# Designing a nanobody against a rhodanese domain-containing protein

The starting design is a nanobody directed at a rhodanese domain-containing protein from Eubacteriales.

Target sequence, possibly a single domain: MREEKLLNYLKTSCHGRENRKSGRELARTLGIHVKDLQKLVKRLRKKKKPIASDQYGYYYAATAAELCDSMDFLQGMADGLMEDIRNMRGSLNSYREKEGEQNG

Starting nanobody: QVQLVESGGGLVQAGGSLRLSCAASGSISSILFAGWYRQAPGKQREVVATSIIGGPPDYADSVKGRFTISRDNDKNTVDLQMNNLKPEDTADYYCRARITLVSGGSSSYWGQGTQVTVSS

Predicted complex (target, then binder):
Amino acid sequence: MREEKLLNYLKTSCHGRENRKSGRELARTLGIHVKDLQKLVKRLRKKKKPIASDQYGYYYAATAAELCDSMDFLQGMADGLMEDIRNMRGSLNSYREKEGEQNG
Amino acid sequence: QVQLVESGGGLVQAGGSLRLSCAASGSISSILFAGWYRQAPGKQREVVATSIIGGPPDYADSVKGRFTISRDNDKNTVDLQMNNLKPEDTADYYCRARITLVSGGSSSYWGQGTQVTVSS
Repeated sequence: MREEKLLNYLKTSCHGRENRKSGRELARTLGIHVKDLQKLVKRLRKKKKPIASDQYGYYYAATAAELCDSMDFLQGMADGLMEDIRNMRGSLNSYREKEGEQNG
Repeated sequence: QVQLVESGGGLVQAGGSLRLSCAASGSISSILFAGWYRQAPGKQREVVATSIIGGPPDYADSVKGRFTISRDNDKNTVDLQMNNLKPEDTADYYCRARITLVSGGSSSYWGQGTQVTVSS
């Protein structure tokens, strides 16, 4: 299956951070669309496979430190999204203030 | 919420020893991963030693046999014993930990760094 093909390719050709491959390159190598690649990575991670990633691509983590680096990268993206939500929530106050000014 | 505080850095002569300590404070359930990293001037940060809960420690080749990582889960500390220090060990040393909070979830934390200088 495509999932097993991806796992085997990462284990053999992308082992360790130095051998990471971009999502575009991996998708091309496997003959699949990039969005399908992302779904396969999520499935492998759900199965507890140590599939790491950063801003440059994907790899099979060679060490716990490498996997933790990838977890930190993903956490940074999640933190950014949470910050965006908090900032957007703050923007709701301007609609309250505009209503108060109209009443005033 | 969680704070990592490093101590034990300083100036030491080649062949000497230092013990770095990293104390984690806060509402901590467990320390899943802990590691010591270092960064020499003009170089990238590198892993020196790591400890994963329930597993054996792991070391960079350059420090094997000279450095020992240990942890005390009751005190939430992670120490690095550095023996037979060499000038090339000169760097800023950083503690890193991935911690499960009492409130649930886990997050990664870094200490502020402690400087180690090994003179020849």

Residues are numbered sequentially along each chain, not by an antibody scheme. Every structure and outcome here is computed, with no laboratory measurement behind it.

The nanobody sits against a helical stretch of the target. In CDR1, Phe33 packs on the target's Ala64, Ala65 and Cys68, while Ile52 in CDR2 rests on Ala64. In CDR3, Arg96 forms salt bridges with the target's Asp69 and Asp72, packs on Cys68 and hydrogen bonds to its backbone. The binder's Arg98 lies against the target's Met71 and pairs with Asp72, which also takes a hydrogen bond from the binder's Ser108.

Each candidate makes its swaps in the binder and is compared with the baseline, the best design so far.

## Candidate 1

Problem: What does R98Y/S103N, in CDR3, do to the starting design?

Solution: It comes out ahead in the prediction and becomes the baseline. Tyr98 gives up arginine's salt bridge to the target's Asp72, keeps the packing on Met71 and adds Cys68. An aromatic ring plausibly suits these sulfur-containing side chains. Position 103 makes no steady target contact before or after, though the swaps are not tested separately.

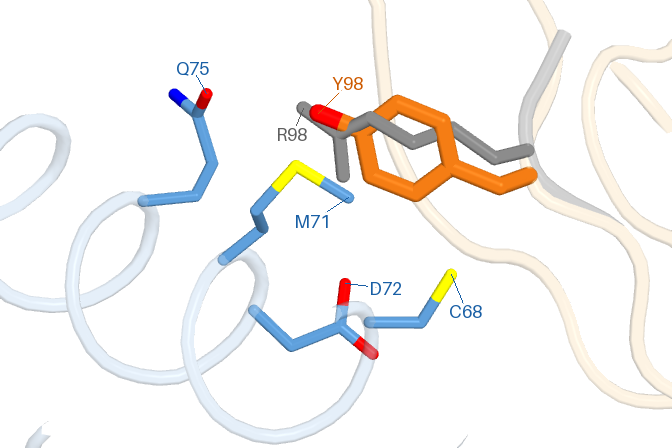
R98Y, with the old side chain gray, the new one orange, and the target's Cys68, Met71, Asp72 and Gln75 blue. Each close-up shows one of several predicted models, with close polar atoms joined by dashes; the discussion ignores those that don't recur across predictions.

## Candidate 2

Problem: How does R96N, in CDR3, fare?

Solution: This candidate falls far behind in the prediction, with no reliable binding pose. Asparagine is short and neutral, so it probably cannot replace arginine's salt bridges to the target's Asp69 and Asp72.

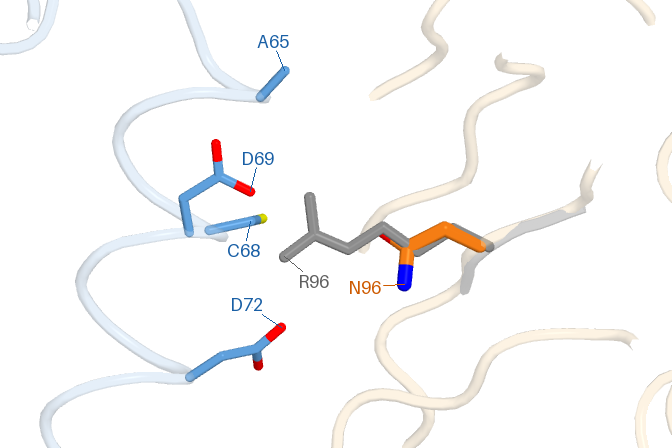
R96N overlaid on the baseline's pose, beside the target's Ala65, Cys68, Asp69 and Asp72.

## Candidate 3

Problem: What follows from F33V/T50V, in CDR1 and CDR2?

Solution: The prediction puts it far behind, and its placement is uncertain. In the baseline, Phe33 covers the target's Ala64, Ala65 and Cys68, while Thr50 only grazes Ala65. Valine may be too small to replace the ring, but either swap could contribute.

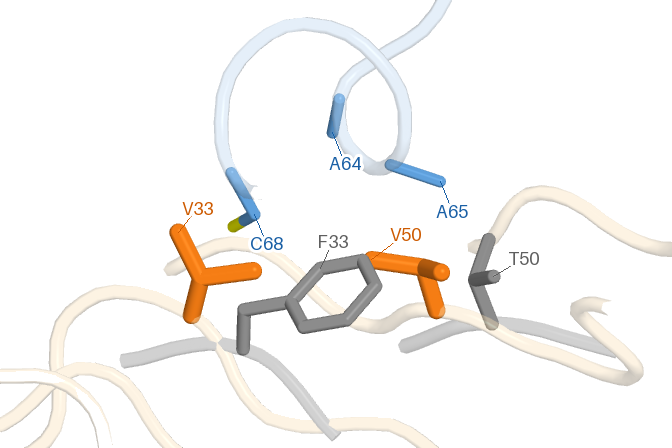
F33V/T50V near the target's Ala64, Ala65 and Cys68.

## Candidate 4

Problem: How does F33T/Y98I, in CDR1 and CDR3, compare?

Solution: It comes out far behind, without a dependable pose. The swaps remove the rings that together cover the target's Ala64, Ala65, Cys68 and Met71. Smaller, branched side chains probably cover this surface poorly, although their separate effects are unknown.

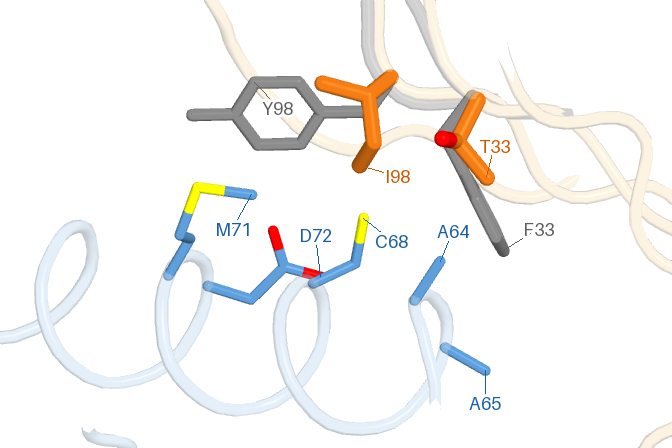
F33T/Y98I superimposed on the baseline's pose, with the target's Ala64, Ala65, Cys68, Met71 and Asp72.

## Candidate 5

Problem: What is the effect of I52L/R96K/S106K, across CDR2 and CDR3?

Solution: The design lands far behind in the prediction and cannot be placed with confidence. In the baseline, Ile52 and Ser106 only brush the target's Ala64 and Gln75, respectively. That makes the heavily engaged position 96 the likeliest cause: lysine keeps the charge but lacks arginine's flat, hydrogen-bonding guanidinium group.

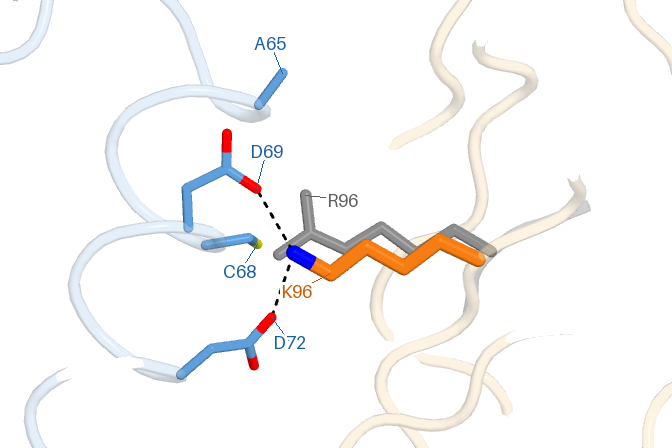
R96K beside the target's Ala65, Cys68, Asp69 and Asp72.

## Candidate 6

Problem: Where does S107R, in CDR3, leave the design?

Solution: It comes out ahead in the prediction, so Arg107 joins the baseline. Serine here has no steady target contact, whereas arginine packs on the target's Gln75 and forms a salt bridge with Asp79. The binder's Ser108 also gains a backbone hydrogen bond to Asp72. The long, positive side chain appears to extend the interface along the acidic helix.

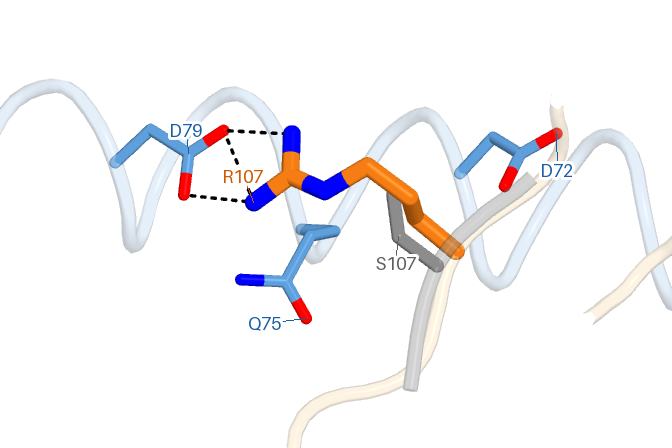
S107R with the target's Asp72, Gln75 and Asp79.

## Candidate 7

Problem: What does R96F/Y98F/S108K, all in CDR3, produce?

Solution: The result is far behind in the prediction. Phe96 loses steady contact with the target, while Phe98 still packs on the target's Cys68 and Met71 and adds Asp72. Lys108 pairs with Asp69 and packs on Asp72, keeping only the backbone hydrogen bond to it. The binder's Arg107 gains a salt bridge to Asp72, and Ser106 a backbone hydrogen bond to Gln75. These additions seemingly cannot make up for Arg96, though no swap is isolated.

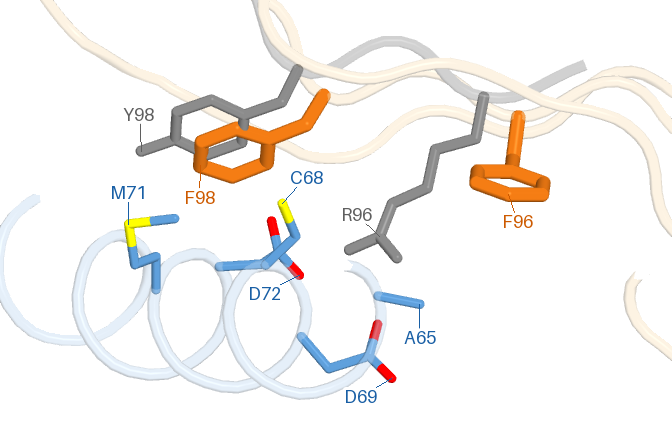
R96F/Y98F near the target's Ala65, Cys68, Asp69, Met71 and Asp72.

## Candidate 8

Problem: How does R96Y fare on its own?

Solution: It trails far behind in the prediction, with no trustworthy pose. Tyrosine offers bulk and a hydroxyl but no positive charge, which likely makes it a poor partner for the target's Asp69 and Asp72.

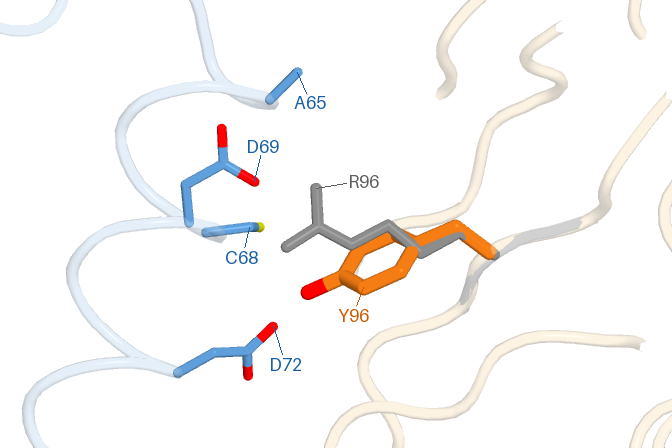
R96Y laid onto the baseline's pose, with the target's Ala65, Cys68, Asp69 and Asp72.

## Candidate 9

Problem: What difference does Y98V make in CDR3?

Solution: It puts the design far behind in the prediction. Val98 still packs on the target's Cys68 but no longer reaches Met71, and the binder's Ser108 loses its backbone hydrogen bond to Asp72. This lone swap suggests that the position needs reach as well as a nonpolar surface.

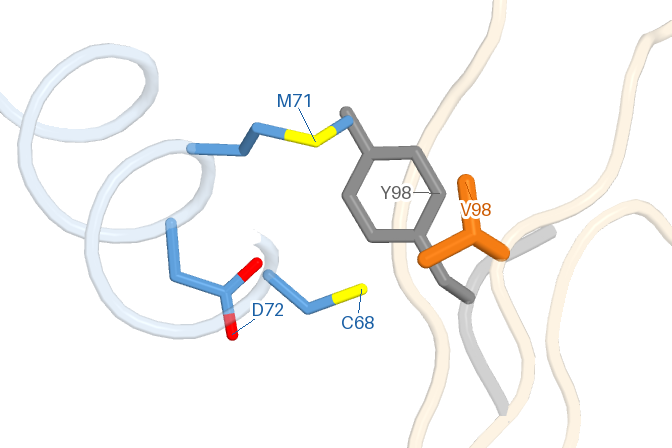
Y98V beside the target's Cys68, Met71 and Asp72.

## Candidate 10

Problem: What happens with I53L, in CDR2?

Solution: The prediction is about level, and the baseline keeps Ile53. Neither side chain makes steady contact with the target, consistent with the small effect of exchanging these similar residues.

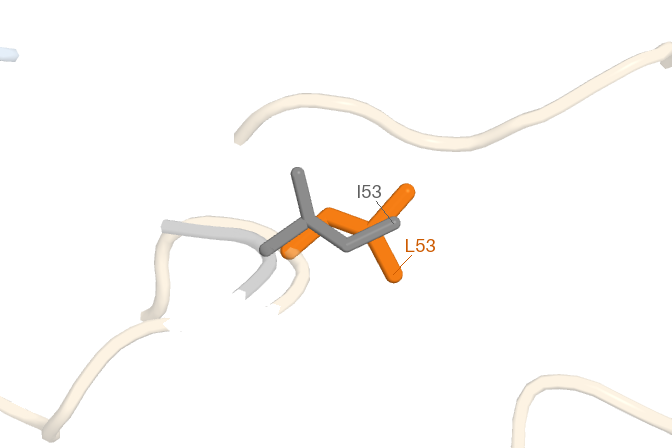
I53L, with no target residue near enough to be drawn.

## Candidate 11

Problem: How does R96K/S106R, in CDR3, compare?

Solution: This pair comes out far behind in the prediction. Lys96 keeps the salt bridges to the target's Asp69 and Asp72 but loses the packing and hydrogen bond at Cys68. The binder's Tyr98 also leaves Cys68, and Ser108 loses its backbone hydrogen bond to Asp72. Arg106, like serine, only skims Gln75. Charge alone seems insufficient at position 96, although S106R may share responsibility.

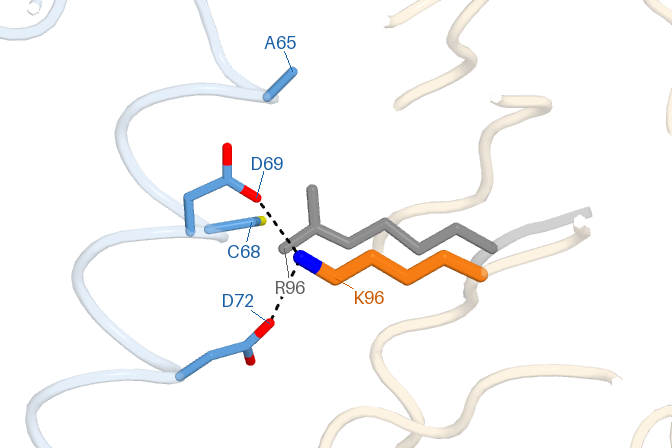
R96K with the target's Ala65, Cys68, Asp69 and Asp72.

## Candidate 12

Problem: What comes of A34M/G105I/S106G, in CDR1 and CDR3?

Solution: The prediction places it ahead, and all three swaps enter the baseline. Position 34 makes no steady target contact as either residue. Ile105 gains a faint contact with the target's Gln75, which Gly106 brushes just as serine does. These contacts do not explain the gain, and no single swap can be credited.

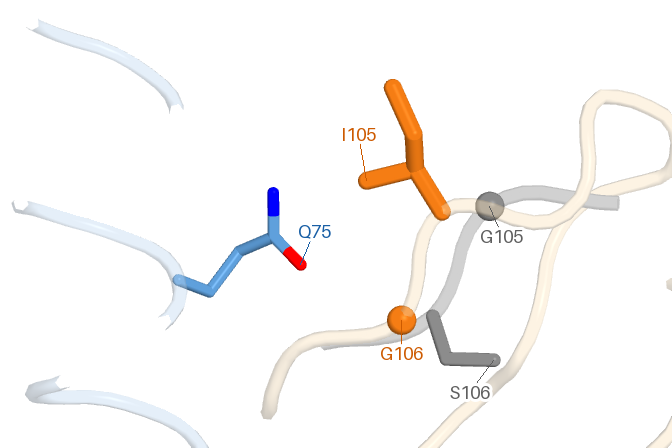
G105I/S106G next to the target's Gln75.

## Candidate 13

Problem: What is the effect of I52V, in CDR2?

Solution: It comes out roughly even in the prediction, so Ile52 stays. Both side chains only graze the target's Ala64, suggesting that isoleucine's extra carbon contributes little.

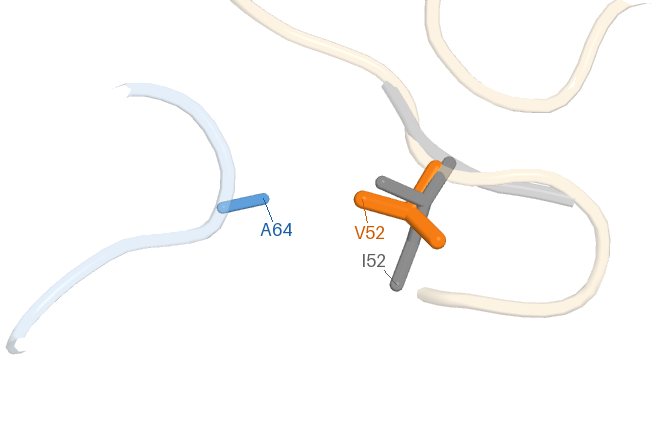
I52V next to the target's Ala64.

## Candidate 14

Problem: Where does R96L leave the design?

Solution: It ends up far behind in the prediction, with its pose unresolved. The baseline's Arg96 packs on the target's Cys68 and pairs with Asp69 and Asp72. Leucine could supply packing, but would presumably leave those carboxylates against a nonpolar side chain.

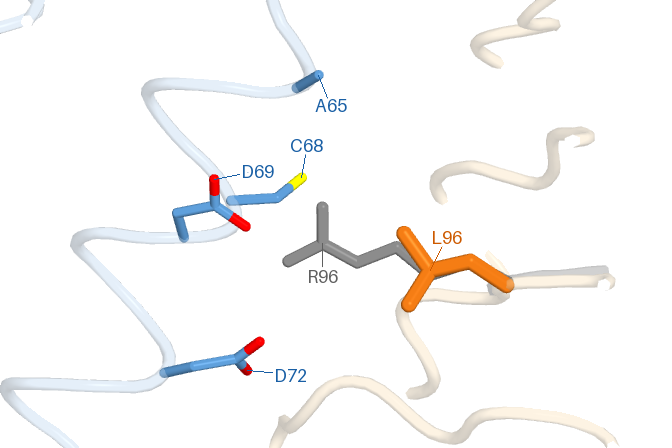
R96L near the target's Ala65, Cys68, Asp69 and Asp72.

## Candidate 15

Problem: How does F33Y/R96I, in CDR1 and CDR3, fare?

Solution: The candidate comes out far behind, and no convincing pose emerges. Tyr33 adds a hydroxyl to the ring that covers the target's Ala64, Ala65 and Cys68 in the baseline. Ile96 removes the charge facing Asp69 and Asp72. That loss could suffice by itself, so little can be concluded about Tyr33.

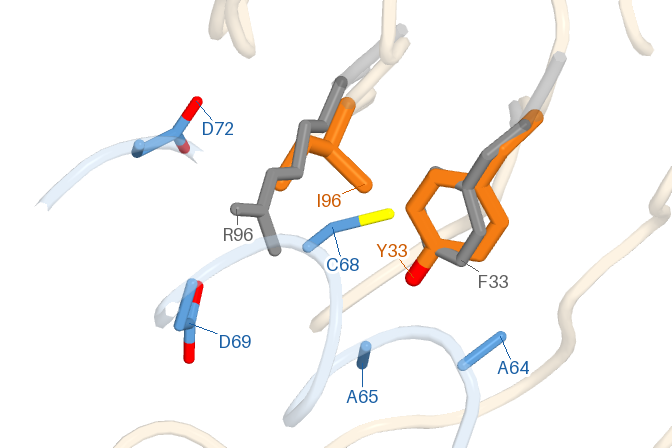
F33Y/R96I with the target's Ala64, Ala65, Cys68, Asp69 and Asp72.

## Candidate 16

Problem: What results from R96K/S108Y, in CDR3?

Solution: The prediction leaves it far behind. Tyr108 packs on the target's Cys68, Asp69 and Asp72 and hydrogen bonds to Asp69's side chain and backbone, keeping only its backbone hydrogen bond to Asp72. The binder's Ile52 gains packing on Ala64, and Tyr98 on Asp72. However, Lys96 merely grazes Asp69, and Phe33 slips off Ala64 and Cys68. The new contacts appear to displace more valuable ones, though the swaps' effects cannot be separated.

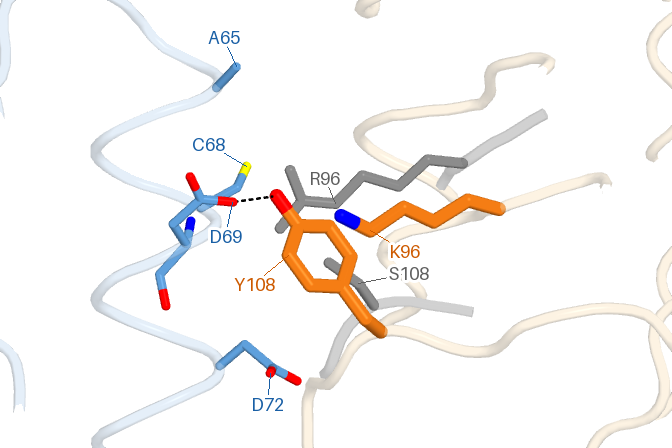
R96K/S108Y beside the target's Ala65, Cys68, Asp69 and Asp72.

## What this target wants from a binder

The best design is candidate 12, which carries A34M/R98Y/S103N/G105I/S106G/S107R. It comes out far ahead of the start in the prediction, with a confidently modelled interface.

Final nanobody: QVQLVESGGGLVQAGGSLRLSCAASGSISSILFMGWYRQAPGKQREVVATSIIGGPPDYADSVKGRFTISRDNDKNTVDLQMNNLKPEDTADYYCRAYITLVNGIGRSYWGQGTQVTVSS

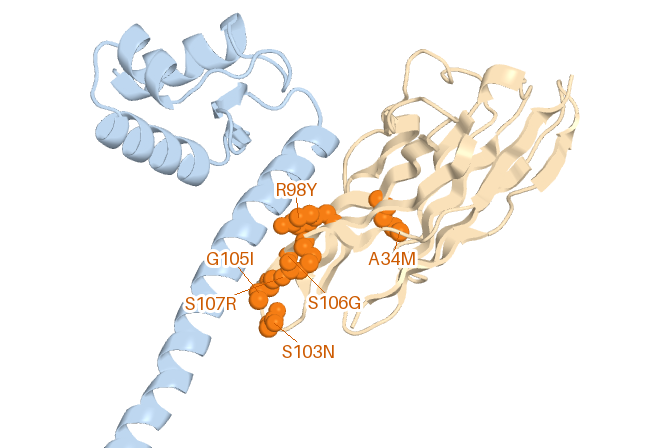
The final complex, with the target pale blue, the binder pale orange and side chains that differ from the start as orange spheres.

The predictions favor aromatic packing beside well-placed positive charge. The binder's Phe33 covers the target's Ala64, Ala65 and Cys68, though it is never varied alone. Tyr98 spans Cys68 and Met71, where valine falls short.

Along the target's acidic face, the predictions favor the binder's Arg96 against Asp69 and Asp72, and Arg107 reaching past Gln75 to Asp79. The small, polar Ser108 hydrogen bonds to Asp72; larger residues there are tested only alongside a loss of Arg96. Binder positions 52 and 53 tolerate the conservative swaps tried alone.

Above all, the predictions argue against replacing Arg96: every candidate that does so falls far behind, even with lysine or with new contacts elsewhere. They also discourage trading the aromatic rings for small, branched side chains.